# Antibody Fv mutations against a Dabb family protein from a Chloroflexia bacterium

The starting antibody Fv covered a helix of the target, the loop leaving that helix and the strand that followed. The target was a Dabb family protein from a Chloroflexia bacterium. The light chain lay along the helix, while the heavy chain covered its end, the loop and the strand. All structures and outcomes here were computed predictions, and no binding was measured experimentally.

Target sequence: MVIHTVFFRYRSTATPDQIDEVQSAIAGLVERVPGVGRFQAGGNVSPEAGSHGHGYDWGFVMTFPDLAARDAYIAHPDYSAAAALVEPVVEAAMVFDIGA

Starting Fv: VH: DVQLQESGPSLVKPSQTLSLTCSVTGDEVGKWNWSWIRKFPGNRLEYMGYVYVDGFTEYNPSLKSRISITRDTSKNQYYLDLNSVTTEDTATYYCANYGLSYWGQGTLVTVSA VL: DIVLTQSPATLSVTPGNSVSLSCRASQSVGSFLHWYQQKSHESPRLLIKYAKKLESGIPSRFSGSGSGTDFTLSINSVETEDFGMYFCQQSGGFPYTFGGGTKLEIK

Predicted starting complex, target first:
């Protein structure tokens, strides 16, 4: 199993509507791309977010049965379409994939 | 053209196991995530649980250890088992994809002595 | 669990008039709120995903609005085929939950 973890830091120019569109586009990939398992997302609720959150505003987790499924997801046209919506809204992203 | 259809008994006695089958056509069970939902008398809907593409399951805590969702990718089916039923489990049972854009027709299961 | 409260429980309307149905969440679900219609003897039908996104094949008289905790489904110029039950459902927190429903009926 692969746990795909991604955090976003939004640009200061990002509007609430753009942020909503980015978040719904990412969530919708679970239904449009085969092989995407569990999805969870949200803001940083840690009390330590001010000192250890490093300015990241929102994150999500996706699970995949193996690396091949994760690679197919990244190569999928719907992933590329979502990534295009992300680019003008997000100034920085962290990607951290955990093997389990 | 994804289609889902529930099958199984319409009457189950208390303390028995309720077992339902969802047959899927138009796509592969092994590529997607699938769910079971039920609708009680009085129009209350409940998510029962899911089976994910890797075979992992996640169940509503309200059903505790009574629920089991399994799949057979060679038959293109997935299943619900609900153990130790009571009259409070009387409901219309639906299979659906994880995102709830495709639903089965629903099957009424009555739990009665 | 995140509780979704739908109001009113029943809404009587003359065809041709417009209505709004409310769904309120006990905590924020962001935009992860979805709307379903269920007519008698039918399965639920997805109308709107992510608060505002109209599903393919759903008439444009349906629209959704809201974010966070307060959401609205609007039906402009209700038609006789629109009578039935309406449910909201959230996917912002586990377990996913449904509202208690609003029955739309002819006045």
């Amino acid at each position: 199993m692969v746990i795909h973890t991604v955090f976003f830091r939004y640009r200061s120019t990002a509007t609430p509507d753009q942020i909503d569109e980015v978040q719904s586009a990412i969530a919708g990939l679970v239904e449009r791309v085969p092989g995407v398992g569990r999805f969870q997302a949200g803001g940083n609720v840690s009390p330590e977010a001010g000192s250890h959150g490093h300015g990241y505003d929102w994150g999500f987790v996706m699970t995949f049965p193996d690396l091949a499924a994760r690679d197919a997801y990244i190569a999928h046209p719907d992933y590329s379409a979502a990534a295009a919506l992300v680019e003008p809204v997000v100034e920085a992203a962290m990607v951290f994939d955990i093997g389990a | 053209d994804v289609q889902l259809q529930e099958s199984g008994p319409s009457l189950v006695k208390p303390s028995q196991t309720l077992s339902l089958t969802c047959s899927v056509t138009g796509d592969e069970v092994g590529k997607w995530n699938w769910s079971w939902i039920r609708k009680f008398p009085g129009n209350r809907l409940e998510y029962m649980g899911y089976v994910y593409v890797d075979g992992f399951t996640e169940y509503n805590p309200s059903l505790k250890s009574r629920i089991s969702i399994t799949r057979d990718t060679s038959k293109n089916q997935y299943y619900l088992d609900l153990n130790s039923v009571t009259t409070e489990d009387t409901a219309t049972y639906y299979c659906a994809n994880y995102g709830l854009s495709y639903w089965g027709q629903g099957t009424l299961v009555t739990v009665s002595a | 669990d995140i509780v979704l409260t739908q109001s009113p429980a029943t809404l009587s309307v003359t065809p041709g008039n417009s209505v709004s149905l409310s769904c309120r969440a006990s905590q924020s679900v962001g935009s992860f709120l979805h709307w379903y219609q269920q007519k008698s003897h039918e399965s639920p039908r997805l109308l709107i995903k992510y608060a505002k996104k109209l599903e393919s094949g759903i008439p444009s008289r349906f629209s959704g609005s809201g974010s966070g905790t307060d959401f609205t489904l609007s039906i402009n110029s209700v038609e006789t085929e629109d009578f039935g039950m309406y449910f909201c459902q959230q996917s912002g927190g586990f377990p996913y939950t449904f509202g208690g429903g609003t029955k739309l009926e002819i006045k």

Binder residues carry H: for the heavy chain or L: for the light chain, and residues without a prefix belong to the target. Numbering is sequential along each chain. Each variant was built on and compared with the best design at that point, called the parent.

## H:V53T/H:E58G

In CDR-H2, H:Val53 rested against Gly35 and Pro65, and H:Glu58 formed a salt bridge with Arg38. The modelled interface deteriorated sharply.

H:Thr53 only grazed Gly35, Val36 and Gly37, and H:Gly58 made no stable contact. H:Asn33 also lost its hydrogen bond to the Gly37 backbone, and H:Asp54 came away from Pro65. Losing either the charge pair or the nonpolar packing could have been responsible.

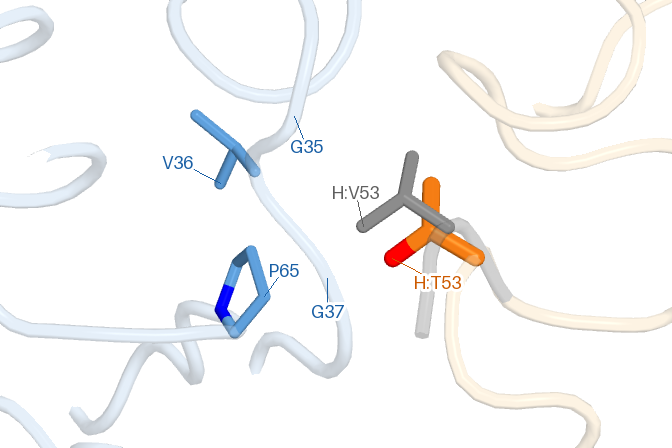
H:V53T beside Gly35, Val36, Gly37 and Pro65, with the old side chain in gray, the new one in orange and target residues in blue. Throughout, dashed lines are the polar contacts of just the one model drawn; the discussion ignores those that don't recur across predictions.

## H:N33M/H:D54F

H:Asn33 in CDR-H1 hydrogen-bonded to the backbone of Val36 and Gly37, while H:Asp54 lay against Pro65. Their replacement was computed to be strongly unfavorable.

The variant could not be placed reliably on the target, so its contacts were unknown. Methionine cannot reproduce the hydrogen bonds of an amide, and phenylalanine may have crowded Pro65, but neither explanation was tested alone.

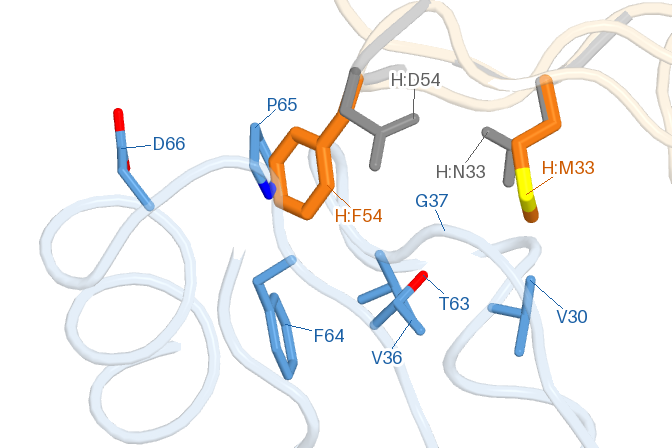
H:N33M/H:D54F laid onto the parent's pose, near Val36, Gly37 and Pro65.

## L:S31W

L:Ser31 in CDR-L1 made a hydrogen bond to Asp20 on the helix. With tryptophan there, the modelled interface deteriorated.

The indole settled against Gln23 and Ser24, but the Asp20 bond disappeared, as did the bond from H:Asn33 to Gly37. The bulky ring may have shifted the Fv enough to disturb the heavy chain.

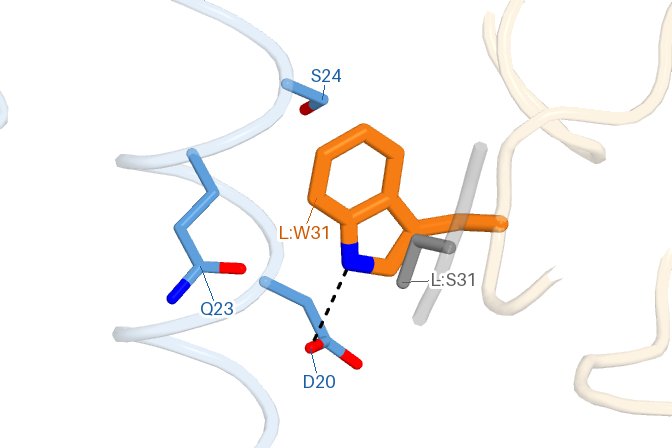
L:S31W with Asp20, Gln23 and Ser24.

## H:W32R/H:Y52E

H:Trp32 spread across Glu31, Arg32, Val33 and Pro34 at the end of the helix, and H:Tyr52 covered Gly37 and Arg38. This pair of mutations was computed to be unfavorable.

H:Arg32 bonded to the Glu31 backbone but packed only against Pro34. H:Glu52 kept the tyrosine's contacts and added a hydrogen bond to the Arg38 backbone. The new polar bonds perhaps failed to repay the loss of broad aromatic packing.

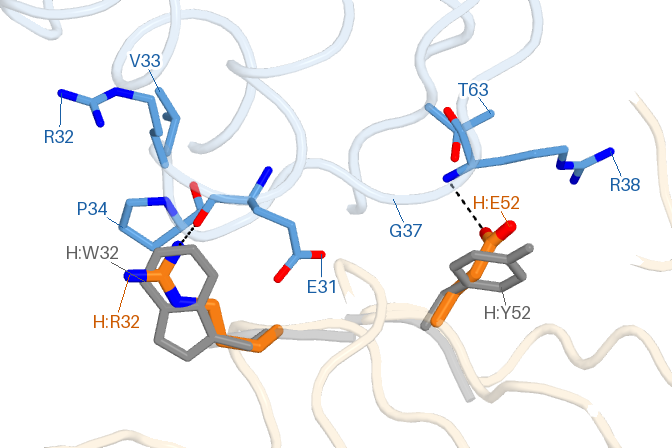
H:W32R/H:Y52E with the stretch from Glu31 to Pro34, plus Gly37 and Arg38.

## L:Y50L

L:Tyr50 in CDR-L2 lay over Ser24, Ala27 and Gly28. Leucine caused a large deterioration in the modelled interface.

It reached only Ser24, and L:Lys53 lost its hydrogen bond to that serine, although H:Tyr98 gained contact with Glu31. These small target residues leave a shallow patch on the helix, which a flat ring probably covered better than a short, branched side chain.

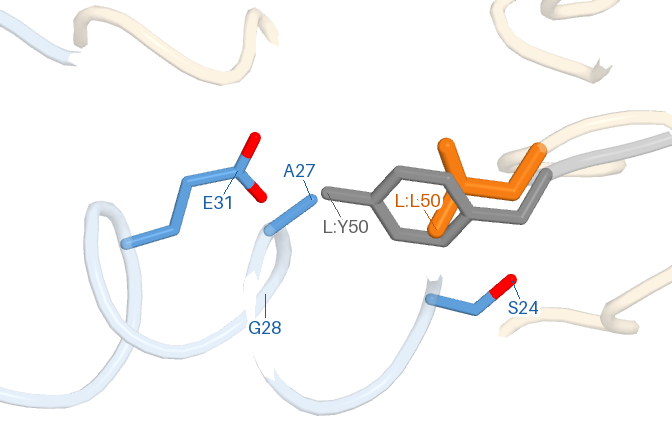
L:Y50L with Ser24, Ala27, Gly28 and Glu31.

## L:Y96V

L:Tyr96 in CDR-L3 made only glancing contact with Phe39. The modelled interface improved with valine, and this variant became the parent.

L:Val96 had no consistent contact with the target, so the contacts did not explain the gain. Removing a large, poorly engaged ring may have let nearby loops settle.

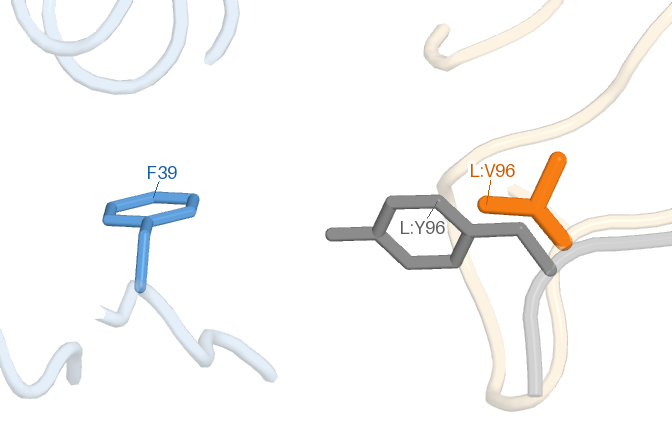
L:Y96V near Phe39.

## H:F56H

H:Phe56 in CDR-H2 leaned against Arg38. Histidine left the computed result essentially unchanged, and the parent was retained.

H:His56 had no lasting target contact, and L:Tyr50 slipped off Gly28. The packing between phenylalanine and Arg38 seemingly contributed little.

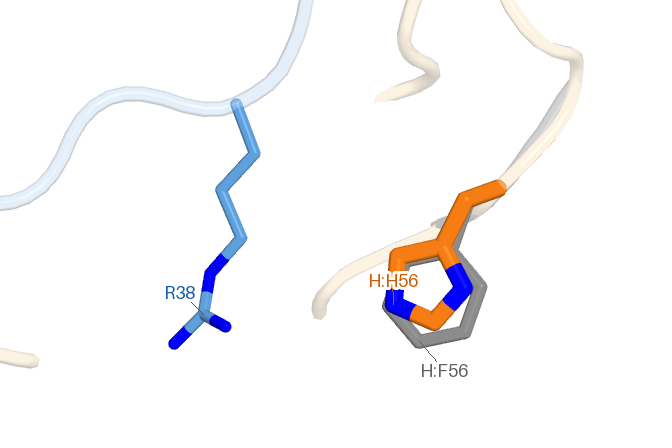
H:F56H beside Arg38.

## H:E28D

H:Glu28 in CDR-H1 had no regular partner on the target. Shortening it was computed to be neutral, so the mutation was not kept.

Aspartate was equally unengaged, as might be expected for a conservative change outside the contact surface. L:Tyr50 again lost contact with Gly28 without evident cost.

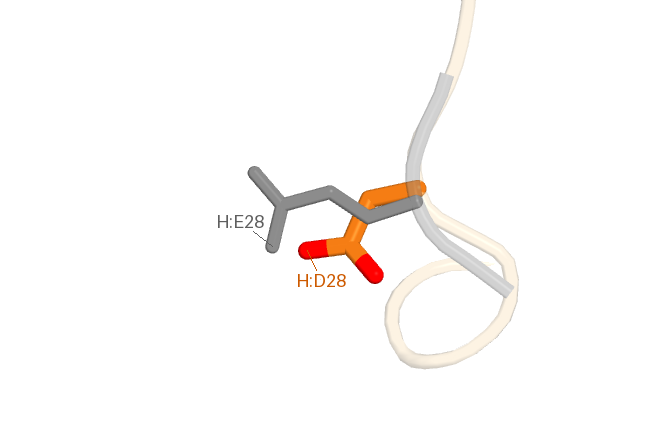
H:E28D, with no target residue close enough to be drawn.

## H:F56E

This mutation put an acid in place of H:Phe56, the ring resting on Arg38. The modelled interface held level, and phenylalanine stayed.

H:Glu56 merely brushed Arg38 and formed no salt bridge. Opposite charges need suitable geometry to pair, and this arginine already had a partner in H:Glu58.

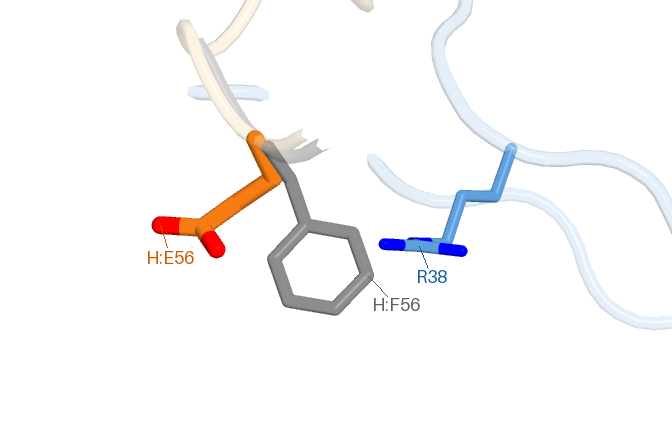
H:F56E beside Arg38.

## L:G30Y

L:Gly30 in CDR-L1 made no stable contact with the target. Tyrosine was computed to be favorable and joined L:Y96V in the parent.

The new side chain packed against Gly42 and hydrogen-bonded to the Gly43 backbone. The bond from L:Ser31 to Asp20, seen in the starting design, also reappeared. Tyrosine likely helped by extending the interface, with a ring for packing and a hydroxyl for exposed backbone.

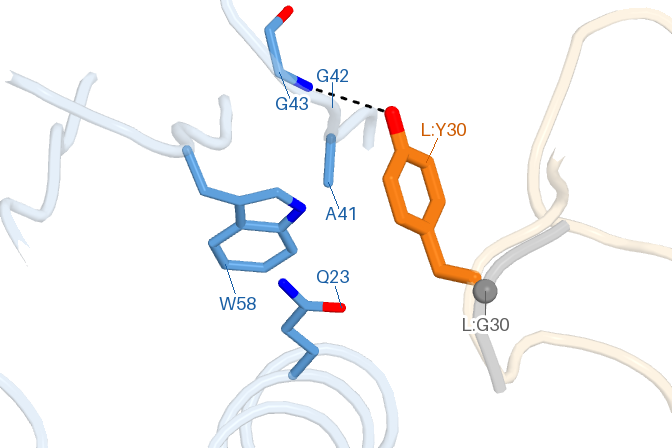
L:G30Y with Gln23, Ala41, Gly42, Gly43 and Trp58.

## L:F94Y

L:Phe94 in CDR-L3 just reached Gln40. Adding a hydroxyl made no appreciable difference to the modelled interface, and the parent stood.

L:Tyr94 found no steady partner, which suggested that this marginal contact mattered little.

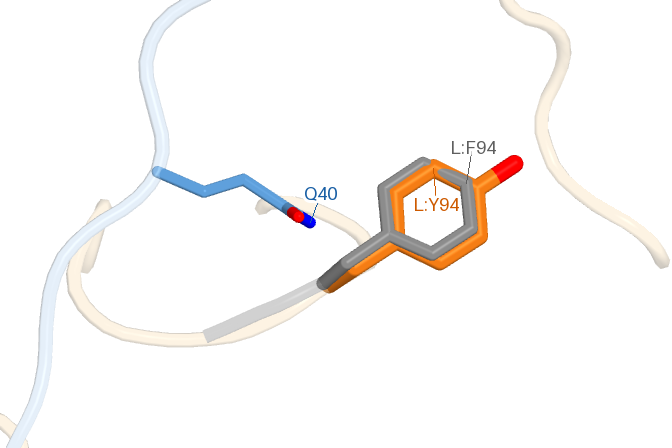
L:F94Y near Gln40.

## H:E58D/L:Y50F

H:Glu58 held the salt bridge to Arg38. L:Tyr50 covered Ser24, Ala27 and Gly28, and in this parent also hydrogen-bonded to Glu31 and the Gly28 backbone. The modelled interface improved, and both mutations were carried forward.

H:Asp58 preserved the salt bridge and also packed against Arg38. L:Phe50 gave up the hydrogen bonds but covered the same helical patch. Elsewhere, L:Tyr30 and L:Phe32 gained contact with Trp58. The trimmed side chains may have allowed a closer fit, though neither mutation could be credited separately. Together with the leucine variant, this suggested that the ring mattered more than the hydroxyl at L:50.

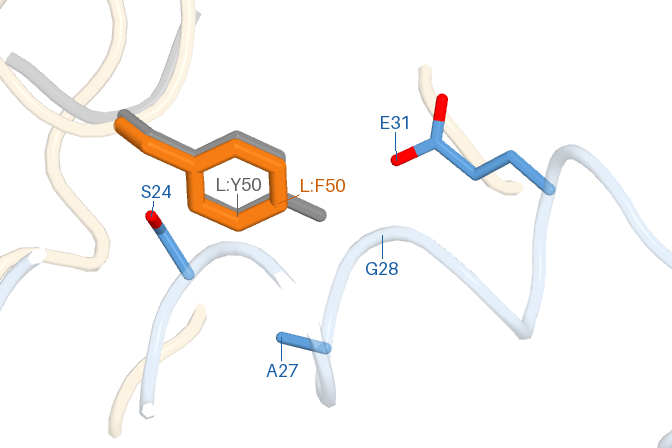
L:Y50F with Ser24, Ala27, Gly28 and Glu31.

## H:K31E/H:D58R

H:Lys31 in CDR-H1 made a backbone-to-backbone hydrogen bond with Gly35, and H:Asp58 paired with Arg38. Reversing both charges was computed to be unfavorable.

H:Glu31 kept the backbone bond, whereas H:Arg58 left Arg38 and only skimmed Gln40. Packing of H:Asn33 on Gly37 and of H:Asp54 on Pro65 was also lost. Replacing the salt bridge with like charges was the likelier cause, although it was not isolated.

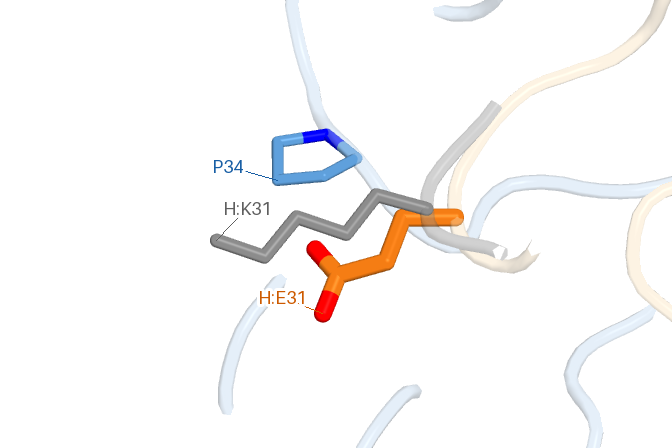
H:K31E near Pro34.

## L:G92S

L:Gly92 in CDR-L3 had a faint contact with Ala41. The modelled interface neither improved nor deteriorated, so glycine remained.

L:Ser92 made a backbone hydrogen bond with Gln40. Such a bond can simply replace one to water, which may be why it brought no gain.

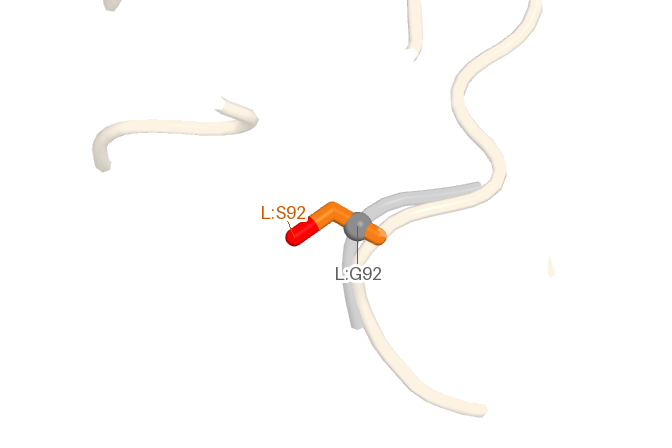
L:G92S, shown without any target residue.

## H:D58K/L:K52M

Both original residues formed salt bridges, H:Asp58 with Arg38 and L:Lys52 in CDR-L2 with Asp17. The modelled interface deteriorated severely.

Neither replacement engaged the target. H:Asp54 also lost Pro65, and L:Tyr30 and L:Phe32 lost Trp58. Removing charge pairs from separate parts of the site probably loosened the whole pose, with each mutation's share unresolved.

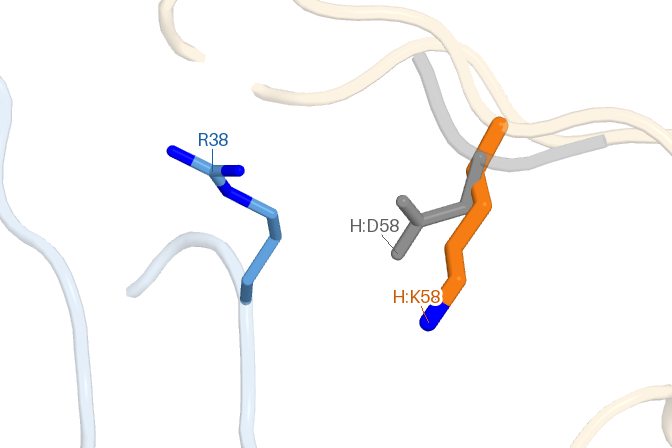
H:D58K beside Arg38.

## H:K31L

H:Lys31 bonded to Gly35 through its main chain. Leucine was computed to be about equivalent and was not adopted.

The bond persisted, as it had with glutamate. This tolerance supported the idea that H:D58R accounted for the cost of the earlier double charge reversal.

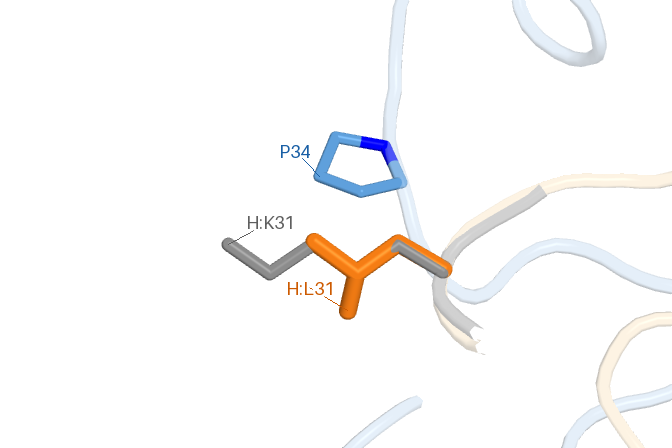
H:K31L near Pro34.

## H:Y52H/H:D54P

H:Tyr52 lay on Gly37 and Arg38, and H:Asp54 touched Pro65. The modelled interface was comparable to that of the parent, which was kept.

Histidine and proline each retained the contacts of the residue they replaced. These positions appeared to supply packing that did not specifically require a phenol or a negative charge.

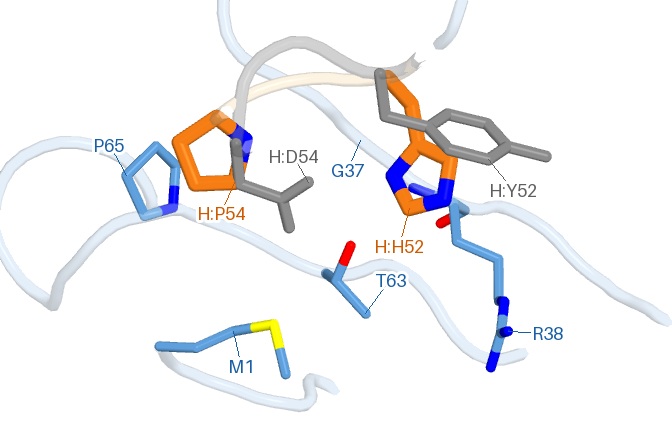
H:Y52H/H:D54P with Met1, Gly37, Arg38, Thr63 and Pro65.

## H:K31Y/H:D58Y

Tyrosines replaced H:Lys31, whose backbone bonded to Gly35, and H:Asp58, the partner of Arg38. The combination was computed to be unfavorable.

H:Tyr31 maintained the backbone bond, but H:Tyr58 made no stable contact. L:Phe94 gained packing against Gln40, while L:Tyr30 and L:Phe32 parted from Trp58. The missing salt bridge was again the most plausible cause, though a cost from H:Tyr31 was not excluded.

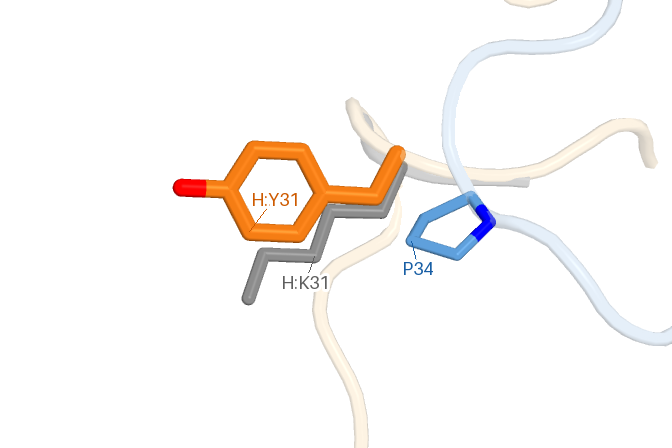
H:K31Y near Pro34.

## The design carrying H:E58D/L:G30Y/L:Y50F/L:Y96V

The best design overall came from adding H:E58D/L:Y50F to L:Y96V and L:G30Y. Its interface was predicted with confidence and computed to be far more favorable than the starting one.

Final Fv: VH: DVQLQESGPSLVKPSQTLSLTCSVTGDEVGKWNWSWIRKFPGNRLEYMGYVYVDGFTDYNPSLKSRISITRDTSKNQYYLDLNSVTTEDTATYYCANYGLSYWGQGTLVTVSA VL: DIVLTQSPATLSVTPGNSVSLSCRASQSVYSFLHWYQQKSHESPRLLIKFAKKLESGIPSRFSGSGSGTDFTLSINSVETEDFGMYFCQQSGGFPVTFGGGTKLEIK

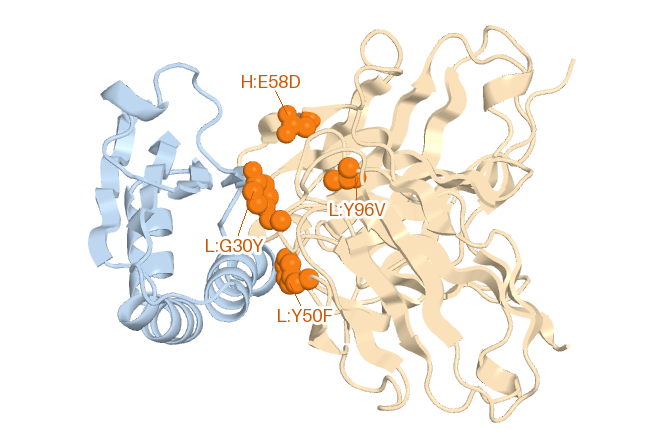
The whole final complex, with the target in pale blue, the binder in pale orange and the side chains that differ from the start as orange spheres.

## What the predictions favored on this target

Along the helix, the predictions favored an aromatic ring at L:50 over Ser24, Ala27 and Gly28. Phenylalanine was sufficient, and leucine was a poor substitute. A small hydrogen-bonding residue at L:31 suited Asp20 better than tryptophan did. In the final model, L:Lys49, L:Lys52 and L:Lys53 paired with Glu31, Asp17 and Glu21 respectively, although none was mutated alone. Beside the helix, tyrosine was favored at L:30, where it reached Gly42 and Gly43 and shared Trp58 with L:Phe32. Valine was preferred to tyrosine at L:96 for reasons the contacts did not reveal.

Over the loop and strand, the predictions favored an acid at H:58 facing Arg38, with aspartate in the best design. Every variant that removed this acid fared worse, though each carried a second mutation. Paired mutations likewise argued for keeping a broad aromatic at H:32, a backbone-binding amide at H:33 and a compact hydrophobic residue at H:53. The positions that accepted substitutions with little computed effect were H:28, H:31, H:56, L:92 and L:94, along with H:52 and H:54 as a histidine and proline pair.

On these predictions, the changes to avoid were removing the acid at H:58, losing the ring at L:50, adding bulk at L:31, and giving up the packing and backbone hydrogen bonds that held the target from Glu31 to Gly37.